The starting design was a 121-residue nanobody modelled against a bacterial DUF86 domain-containing protein, with its CDR loops and part of its framework resting on a largely helical surface. No binder described here was made or assayed, so the structures and outcomes are all computed predictions.

Target sequence: MSEGRWDVYVRDMLDCCGRIEDYTAGLGRDELVDARALYDATLWNIAVLGEAASNVPDVVQRSHPEIPWADITGTRNRIVHGYGSIRDQIVWEIVSRDIPDLIPQLRALLAEAAGETDAHTGREEP

Starting nanobody: EVQLVESGGGLVQPGGSLRLSCAASGSISGFRYMAWYRQAPGKGRELVAGITKRGGTYYADSVKGRFTISRDNAKNTLYLQMNSLRPEDTAVYYCAFDRGYYSSGGDYDYWGQGTLVTVSS

In silico complex, binder last:
């Protein structure tokens, strides 16, 4: 019973990241774009990632500025409104750079939700 | 099935350094997340540092700039270099490995048995 309501959304975000990594493993940009089914599945998980992020409370988001919440939540609109090769490059940067950078931050956030992060030194009471 | 064995703990003076190792009995290249936790007497377990398959890292604020996590896939070993040690770093340190299956919910698949680090004058 260490579960807060918002950690469910963080778990959803992490699951999406895992699926994206699995679908794109060993692929370069052009290979991913050409693998229509995998590309569509990747796009779907990026969208769900953004939706899950939008459900994380603002107070949690403000306490974790290392996570680019606005970029994550806005990604669906960027992809839906993007054209061909511009969209493909945006997706590739998400897959190849942004997702790997995000995962350790999401794991740390889950540890915080479970009470498994440092007590702040110099604080009167946690 | 993977077994994790930590080593490198011991007694050290404040300001000193230690390097912890977590040796795995099998390949670590397939794990998505590997982490060091610590548990001081009478306290809960806390995340110290983590590293992903692609090399992304996390450090708790209390250890940033002093600790470095790394992995060596050829040696199937996770490391924690601990510099500028302080008495509050005294704890049993555990490594934890997660394959990252979708339904894991952030649970770790394997835990080591721990290695004691004591920082005391």
């Amino acid at each position: 019973m260490s579960e807060g309501r918002w950690d469910v959304y963080v778990r959803d975000m992490l699951d999406c990241c895992g699926r994206i990594e699995d679908y794109t493993a060993g692929l370069g940009r052009d290979e991913l774009v050409d693998a229509r089914a995998l590309y569509d599945a990747t796009l779907w998980n990026i969208a769900v990632l953004g939706e899950a992020a939008s459900n994380v409370p603002d107070v949690v988001q403000r306490s974790h500025p290392e996570i680019p919440w606005a970029d994550i939540t806005g990604t669906r609109n960027r992809i839906v409104h993007g054209y061909g090769s511009i969209r493909d490059q945006i997706v590739w940067e998400i897959v190849s750079r942004d997702i790997p950078d995000l995962i350790p931050q999401l794991r740390a956030l889950l540890a915080e939700a479970a009470g498994e992060t440092d007590a702040h030194t110099g604080r009167e009471e946690p | 099935e993977v077994q994790l064995v930590e080593s490198g703990g011991g007694l050290v003076q404040p300001g000193g350094s230690l390097r912890l190792s977590c040796a795995a009995s099998g390949s670590i290249s397939g794990f998505r997340y590997m982490a060091w936790y610590r548990q001081a007497p009478g306290k809960g377990r806390e995340l110290v540092a983590g590293i992903t398959k692609r090399g992304g890292t996390y450090y708790a604020d209390s250890v940033k700039g002093r600790f470095t996590i790394s992995r060596d896939n050829a040696k199937n070993t996770l490391y924690l270099q601990m510099n500028s040690l302080r008495p509050e770093d005294t704890a049993v340190y555990y490594c934890a490995f997660d394959r990252g299956y979708y339904s894991s919910g952030g649970d770790y698949d394997y835990w080591g048995q721990g290695t004691l680090v004591t920082v005391s004058s």

Numbering runs sequentially along each chain and follows no antibody scheme. The binder's R32, R54 and D98 formed salt bridges with the target's D22, E21 and R107, respectively. Binder residues Y33, T52 and Y58 gathered around target P104, while the framework reached target A108, A111 and the loop at E116 to D118. Each candidate was compared with the parent sequence, meaning the best design up to that point.

The first candidate was G56F+D107E. The binder's G56, in CDR2, grazed target P104, and its D107, in CDR3, had no steady contact. The candidate ranked far worse and could not be placed on the target with confidence. A phenyl ring may not fit where glycine sat, although the two substitutions were not separated.

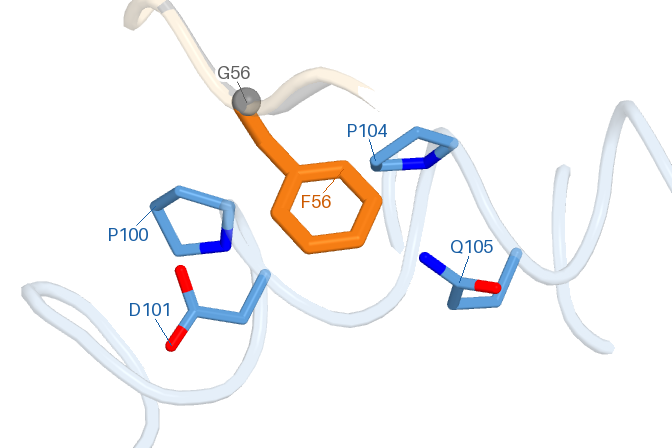
G56F laid onto the parent's pose near target P100, D101, P104 and Q105, with the old side chain gray, the new one orange and target residues blue. In every panel, a dashed line is a polar contact in that particular model; the text follows the consensus of the predictions, so the two can differ.

In R32K+T52S+Y108F, the outgoing R32 (CDR1) paired with target D22, T52 (CDR2) lay against target I103 and P104, and Y108 (CDR3) brushed target R107. The modelled interface improved, and this became the parent sequence. K32 and S52 kept the old contacts and added hydrogen bonds to the target backbone at G18 and P100, respectively, while F108 stayed peripheral. The new bonds may explain the gain, but no single substitution could be credited.

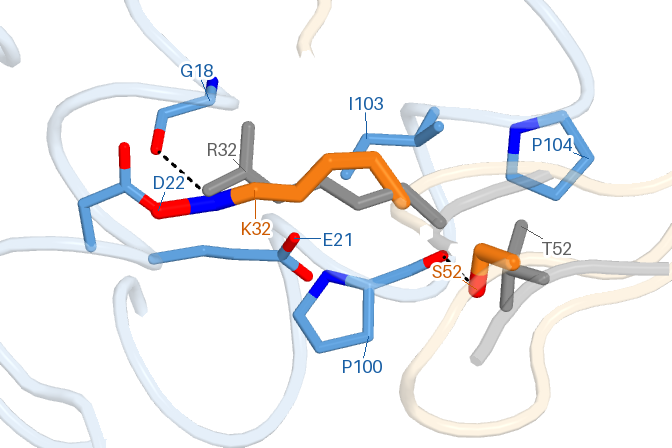
T52S and R32K with target G18, E21, D22, P100, I103 and P104.

Y102N replaced a CDR3 tyrosine that rested on target D15 and R19. It ranked better and was carried forward. N102 only skimmed D15, so the contacts did not explain the gain; perhaps a small polar residue suited this charged patch better than a ring.

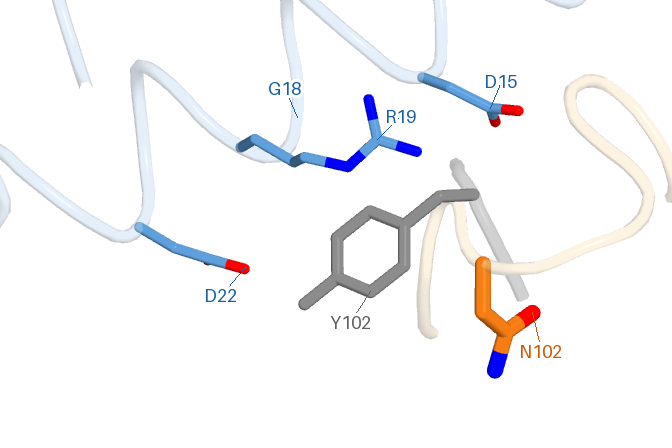
Y102N beside target D15, G18, R19 and D22.

D98E lengthened the CDR3 acid that paired with target R107. It was inferior by the score and was dropped. E98 still made the salt bridge, which suggested that reach mattered as well as charge: the extra methylene may have made the pairing less comfortable.

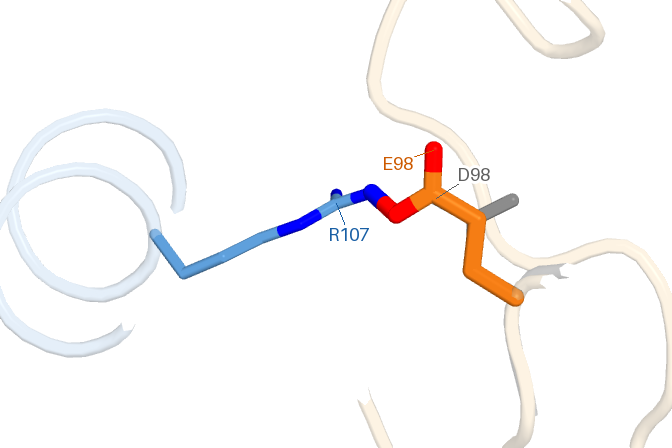
D98E facing target R107.

Next came K53N+Y58H+Y101W. In CDR2, K53 lightly touched target E21 and Y58 covered target P104 and A108; in CDR3, Y101 lay on target L14, G18 and I103. The modelled interface deteriorated, and the parent sequence stood. N53 remained marginal and H58 added a hydrogen bond to target Q105, but W101 retained only G18. Losing the hydrophobic contact with L14 and I103 was a plausible cause, though not an isolated one.

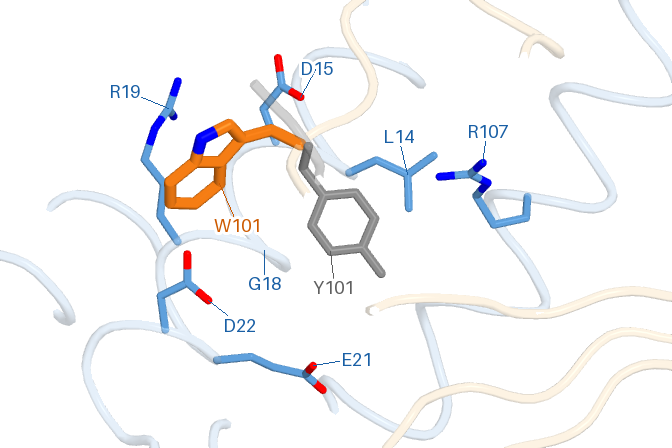
Y101W among target L14, D15, G18, R19, E21, D22 and R107.

G56S+D107N changed two lightly engaged binder residues, G56 beside target P100, D101 and P104, and D107 beside target R107. It ranked far worse. S56 hydrogen-bonded to D101 and pressed on P104, N107 stayed marginal, and binder R54 gained a bond to the backbone of target V95. However, binder S52 lost its hold on P100 and I103, hinting that even a small side chain at 56 could shift CDR2.

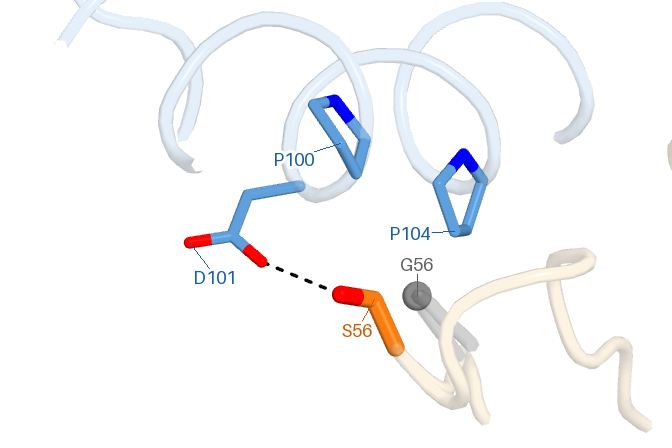
G56S next to target P100, D101 and P104.

T57I+D98W+N102Q altered the binder's T57, at the edge of target P104 and Q105, along with D98, the partner of target R107, and N102, which skimmed target D15. The result was far inferior by the score, with no reliable binding mode. Tryptophan could not supply the salt bridge, a likely cost, but the other substitutions may have contributed.

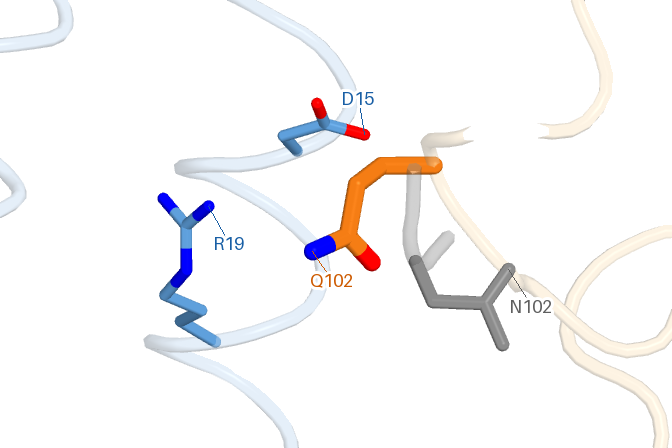
N102Q laid onto the parent's pose near target D15 and R19.

G56R changed only the CDR2 glycine lying close to target P100, D101 and P104. It was expected to reduce affinity sharply, and its placement was uncertain. Although arginine might in principle have paired with D101, the position seemed to need glycine's small size or backbone freedom.

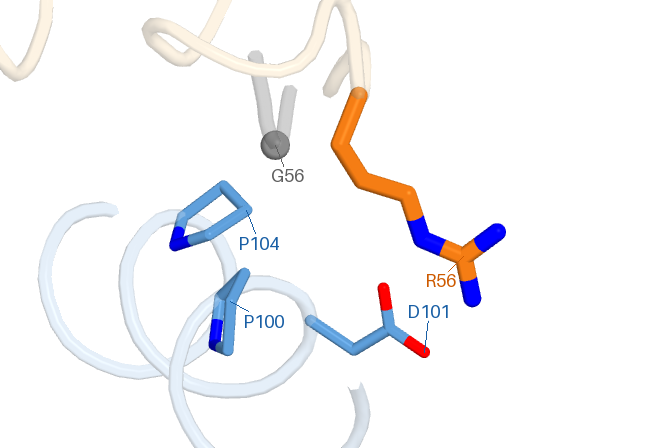
G56R with target P100, D101 and P104.

In R54Y+Y101L, the binder's R54 had lain against target E21 and P100, hydrogen-bonding to T24 and the E21 backbone, while Y101 covered target L14, G18 and I103. This candidate ranked far worse. No dependable complex emerged to show which substitution was responsible, or whether it took both.

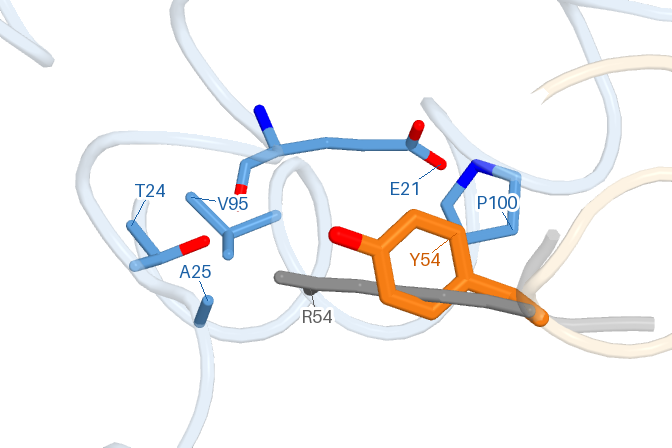
R54Y laid onto the parent's pose near target E21, T24, A25, V95 and P100.

R54G+G100N removed the same arginine, with its bonds to target E21 and T24, and replaced a CDR3 glycine that grazed target R107. It was superior by the score and became the parent sequence. G54 only brushed target P100, N100 had no steady partner, and binder K32 settled against target G18. The arginine's contacts were apparently dispensable here. A change in loop shape might have helped, but the contacts offered little explanation.

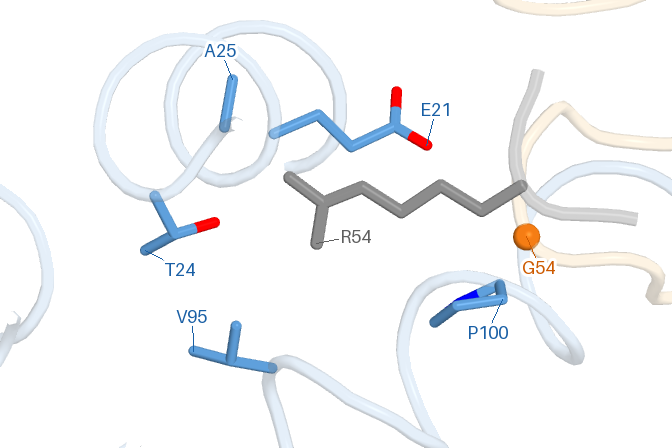
R54G near target E21, T24, A25, V95 and P100.

K32W+G56L+Y101M followed. The binder's K32 touched target G18 and paired with D22, and G56 still sat close to target P104. Y101 now contacted target L14, G18, I103 and R107 and hydrogen-bonded to E21. The candidate ranked far worse, without a trustworthy pose. It gave up both the charge at 32 and the glycine at 56, and either loss might have sufficed.

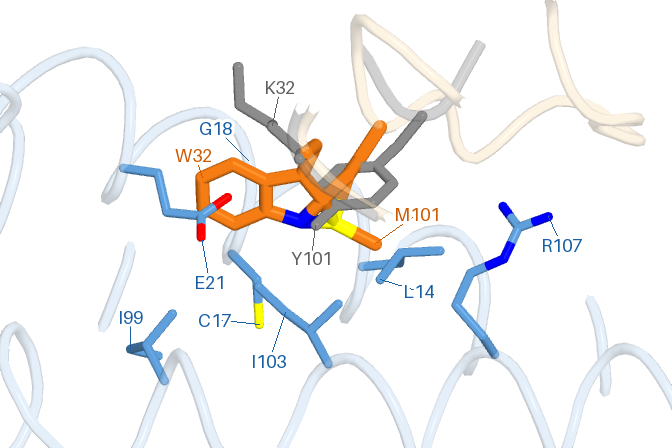
Y101M and K32W laid onto the parent's pose near target L14, C17, G18, E21, I99, I103 and R107.

Y33K exchanged the CDR1 ring that lay across target P104 and R107. Predicted affinity fell steeply, and the binder could not be confidently positioned. Lysine probably failed to replace the flat surface against the proline, and it would also have brought a positive charge near R107.

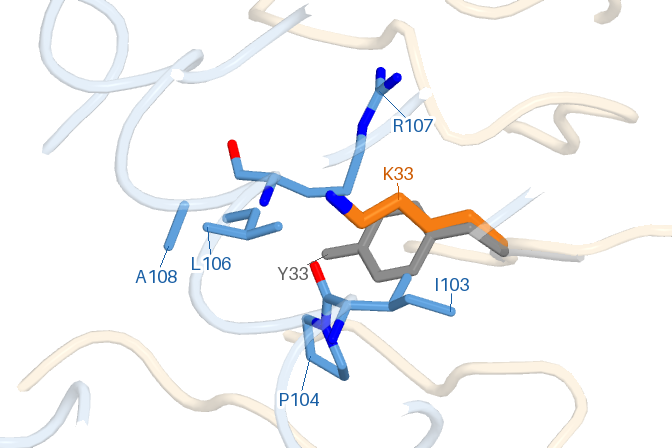
Y33K laid onto the parent's pose near target I103, P104, L106, R107 and A108.

Y58M replaced the CDR2 tyrosine covering target P104 and A108. The modelled interface deteriorated greatly. M58 kept both contacts, and CDR3 gained others with target R11, E21 and R107. Yet binder K32 left target G18, and framework residues Y37 and R45 lost target E116. The tyrosine may have helped set the angle of the whole nanobody.

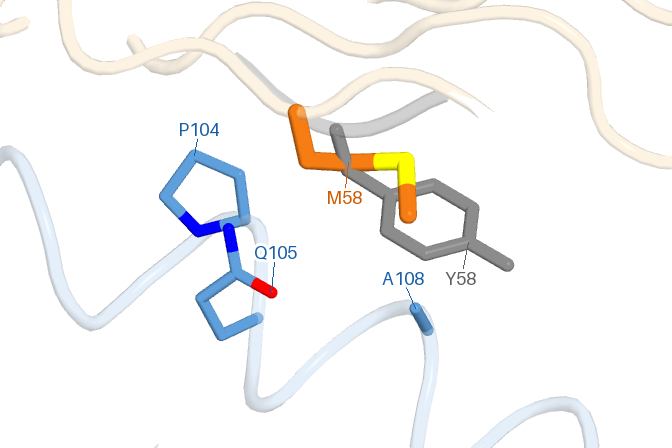
Y58M against target P104, Q105 and A108.

Y33E+Y101L+F108D replaced three binder rings: Y33 on target P104 and R107, Y101 on the patch around target L14 and I103, and F108, by now resting on R107. It was far inferior by the score and gave no credible pose. Acids near R107 did not compensate, and the earlier Y33K result made the loss of Y33 a likely contributor.

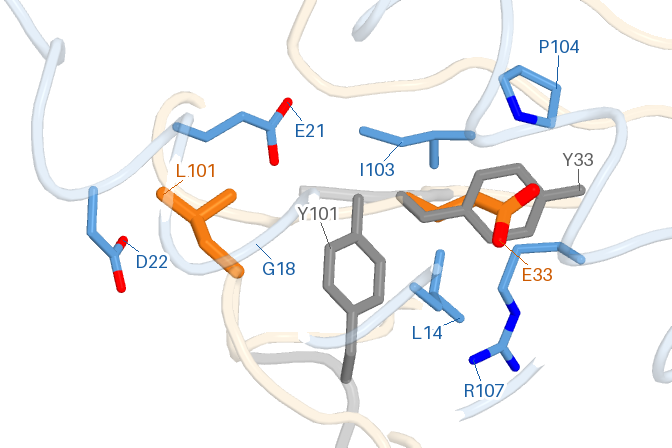
Y33E and Y101L laid onto the parent's pose near target L14, G18, E21, D22, I103, P104 and R107.

Y101L alone replaced the tyrosine that touched target L14, G18, I103 and R107 and hydrogen-bonded to E21. It was expected to enhance affinity and was kept. L101 nestled against L14, C17 and I103, and its backbone hydrogen-bonded to R107. A compact, branched side chain seemed to suit this hydrophobic patch. The earlier losses involving Y101L therefore probably arose from the accompanying substitutions or the different parent sequence.

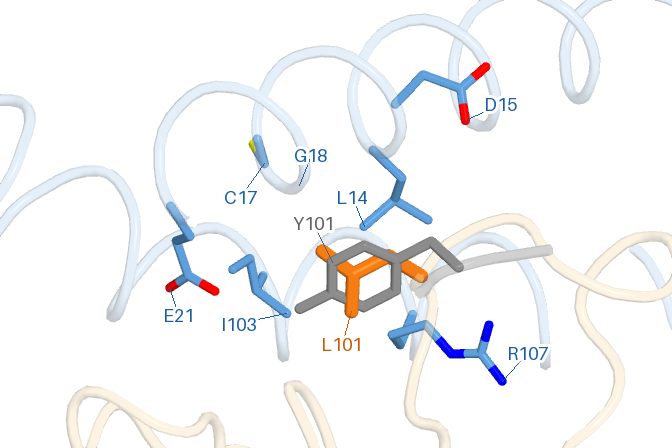
Y101L among target L14, D15, C17, G18, E21, I103 and R107.

That candidate was the best overall, carrying R32K+T52S+R54G+G100N+Y101L+Y102N+Y108F. It ranked far better than the starting design, and its interface was predicted with confidence.

Final nanobody: EVQLVESGGGLVQPGGSLRLSCAASGSISGFKYMAWYRQAPGKGRELVAGISKGGGTYYADSVKGRFTISRDNAKNTLYLQMNSLRPEDTAVYYCAFDRNLNSSGGDFDYWGQGTLVTVSS

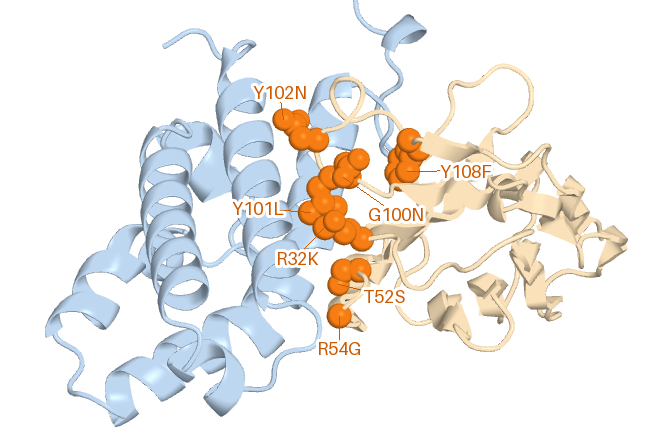
The whole final complex, with the target pale blue, the binder pale orange and side chains that differ from the start shown as orange spheres.

The predictions favored a binder that covered target P104 with tyrosines at 33 and 58, placed leucine at 101 against target L14, C17 and I103, and met target R107 with the short acid D98. Small polar residues suited position 52, by the target's P100 backbone, and position 102, which ended up hydrogen-bonded to target D15. A positive residue at 32 paired with target D22, and F108 rested on R107. The framework's contacts with target A108, A111 and E116 to D118 supported the pose but were never varied directly. The predictions disfavored every side chain tried at binder position 56, replacement of Y33 or Y58, and a longer acid at 98; with less certainty, they also disfavored large rings at 54 and 101. Added hydrogen bonds did not make a candidate better when existing contacts were lost along the way.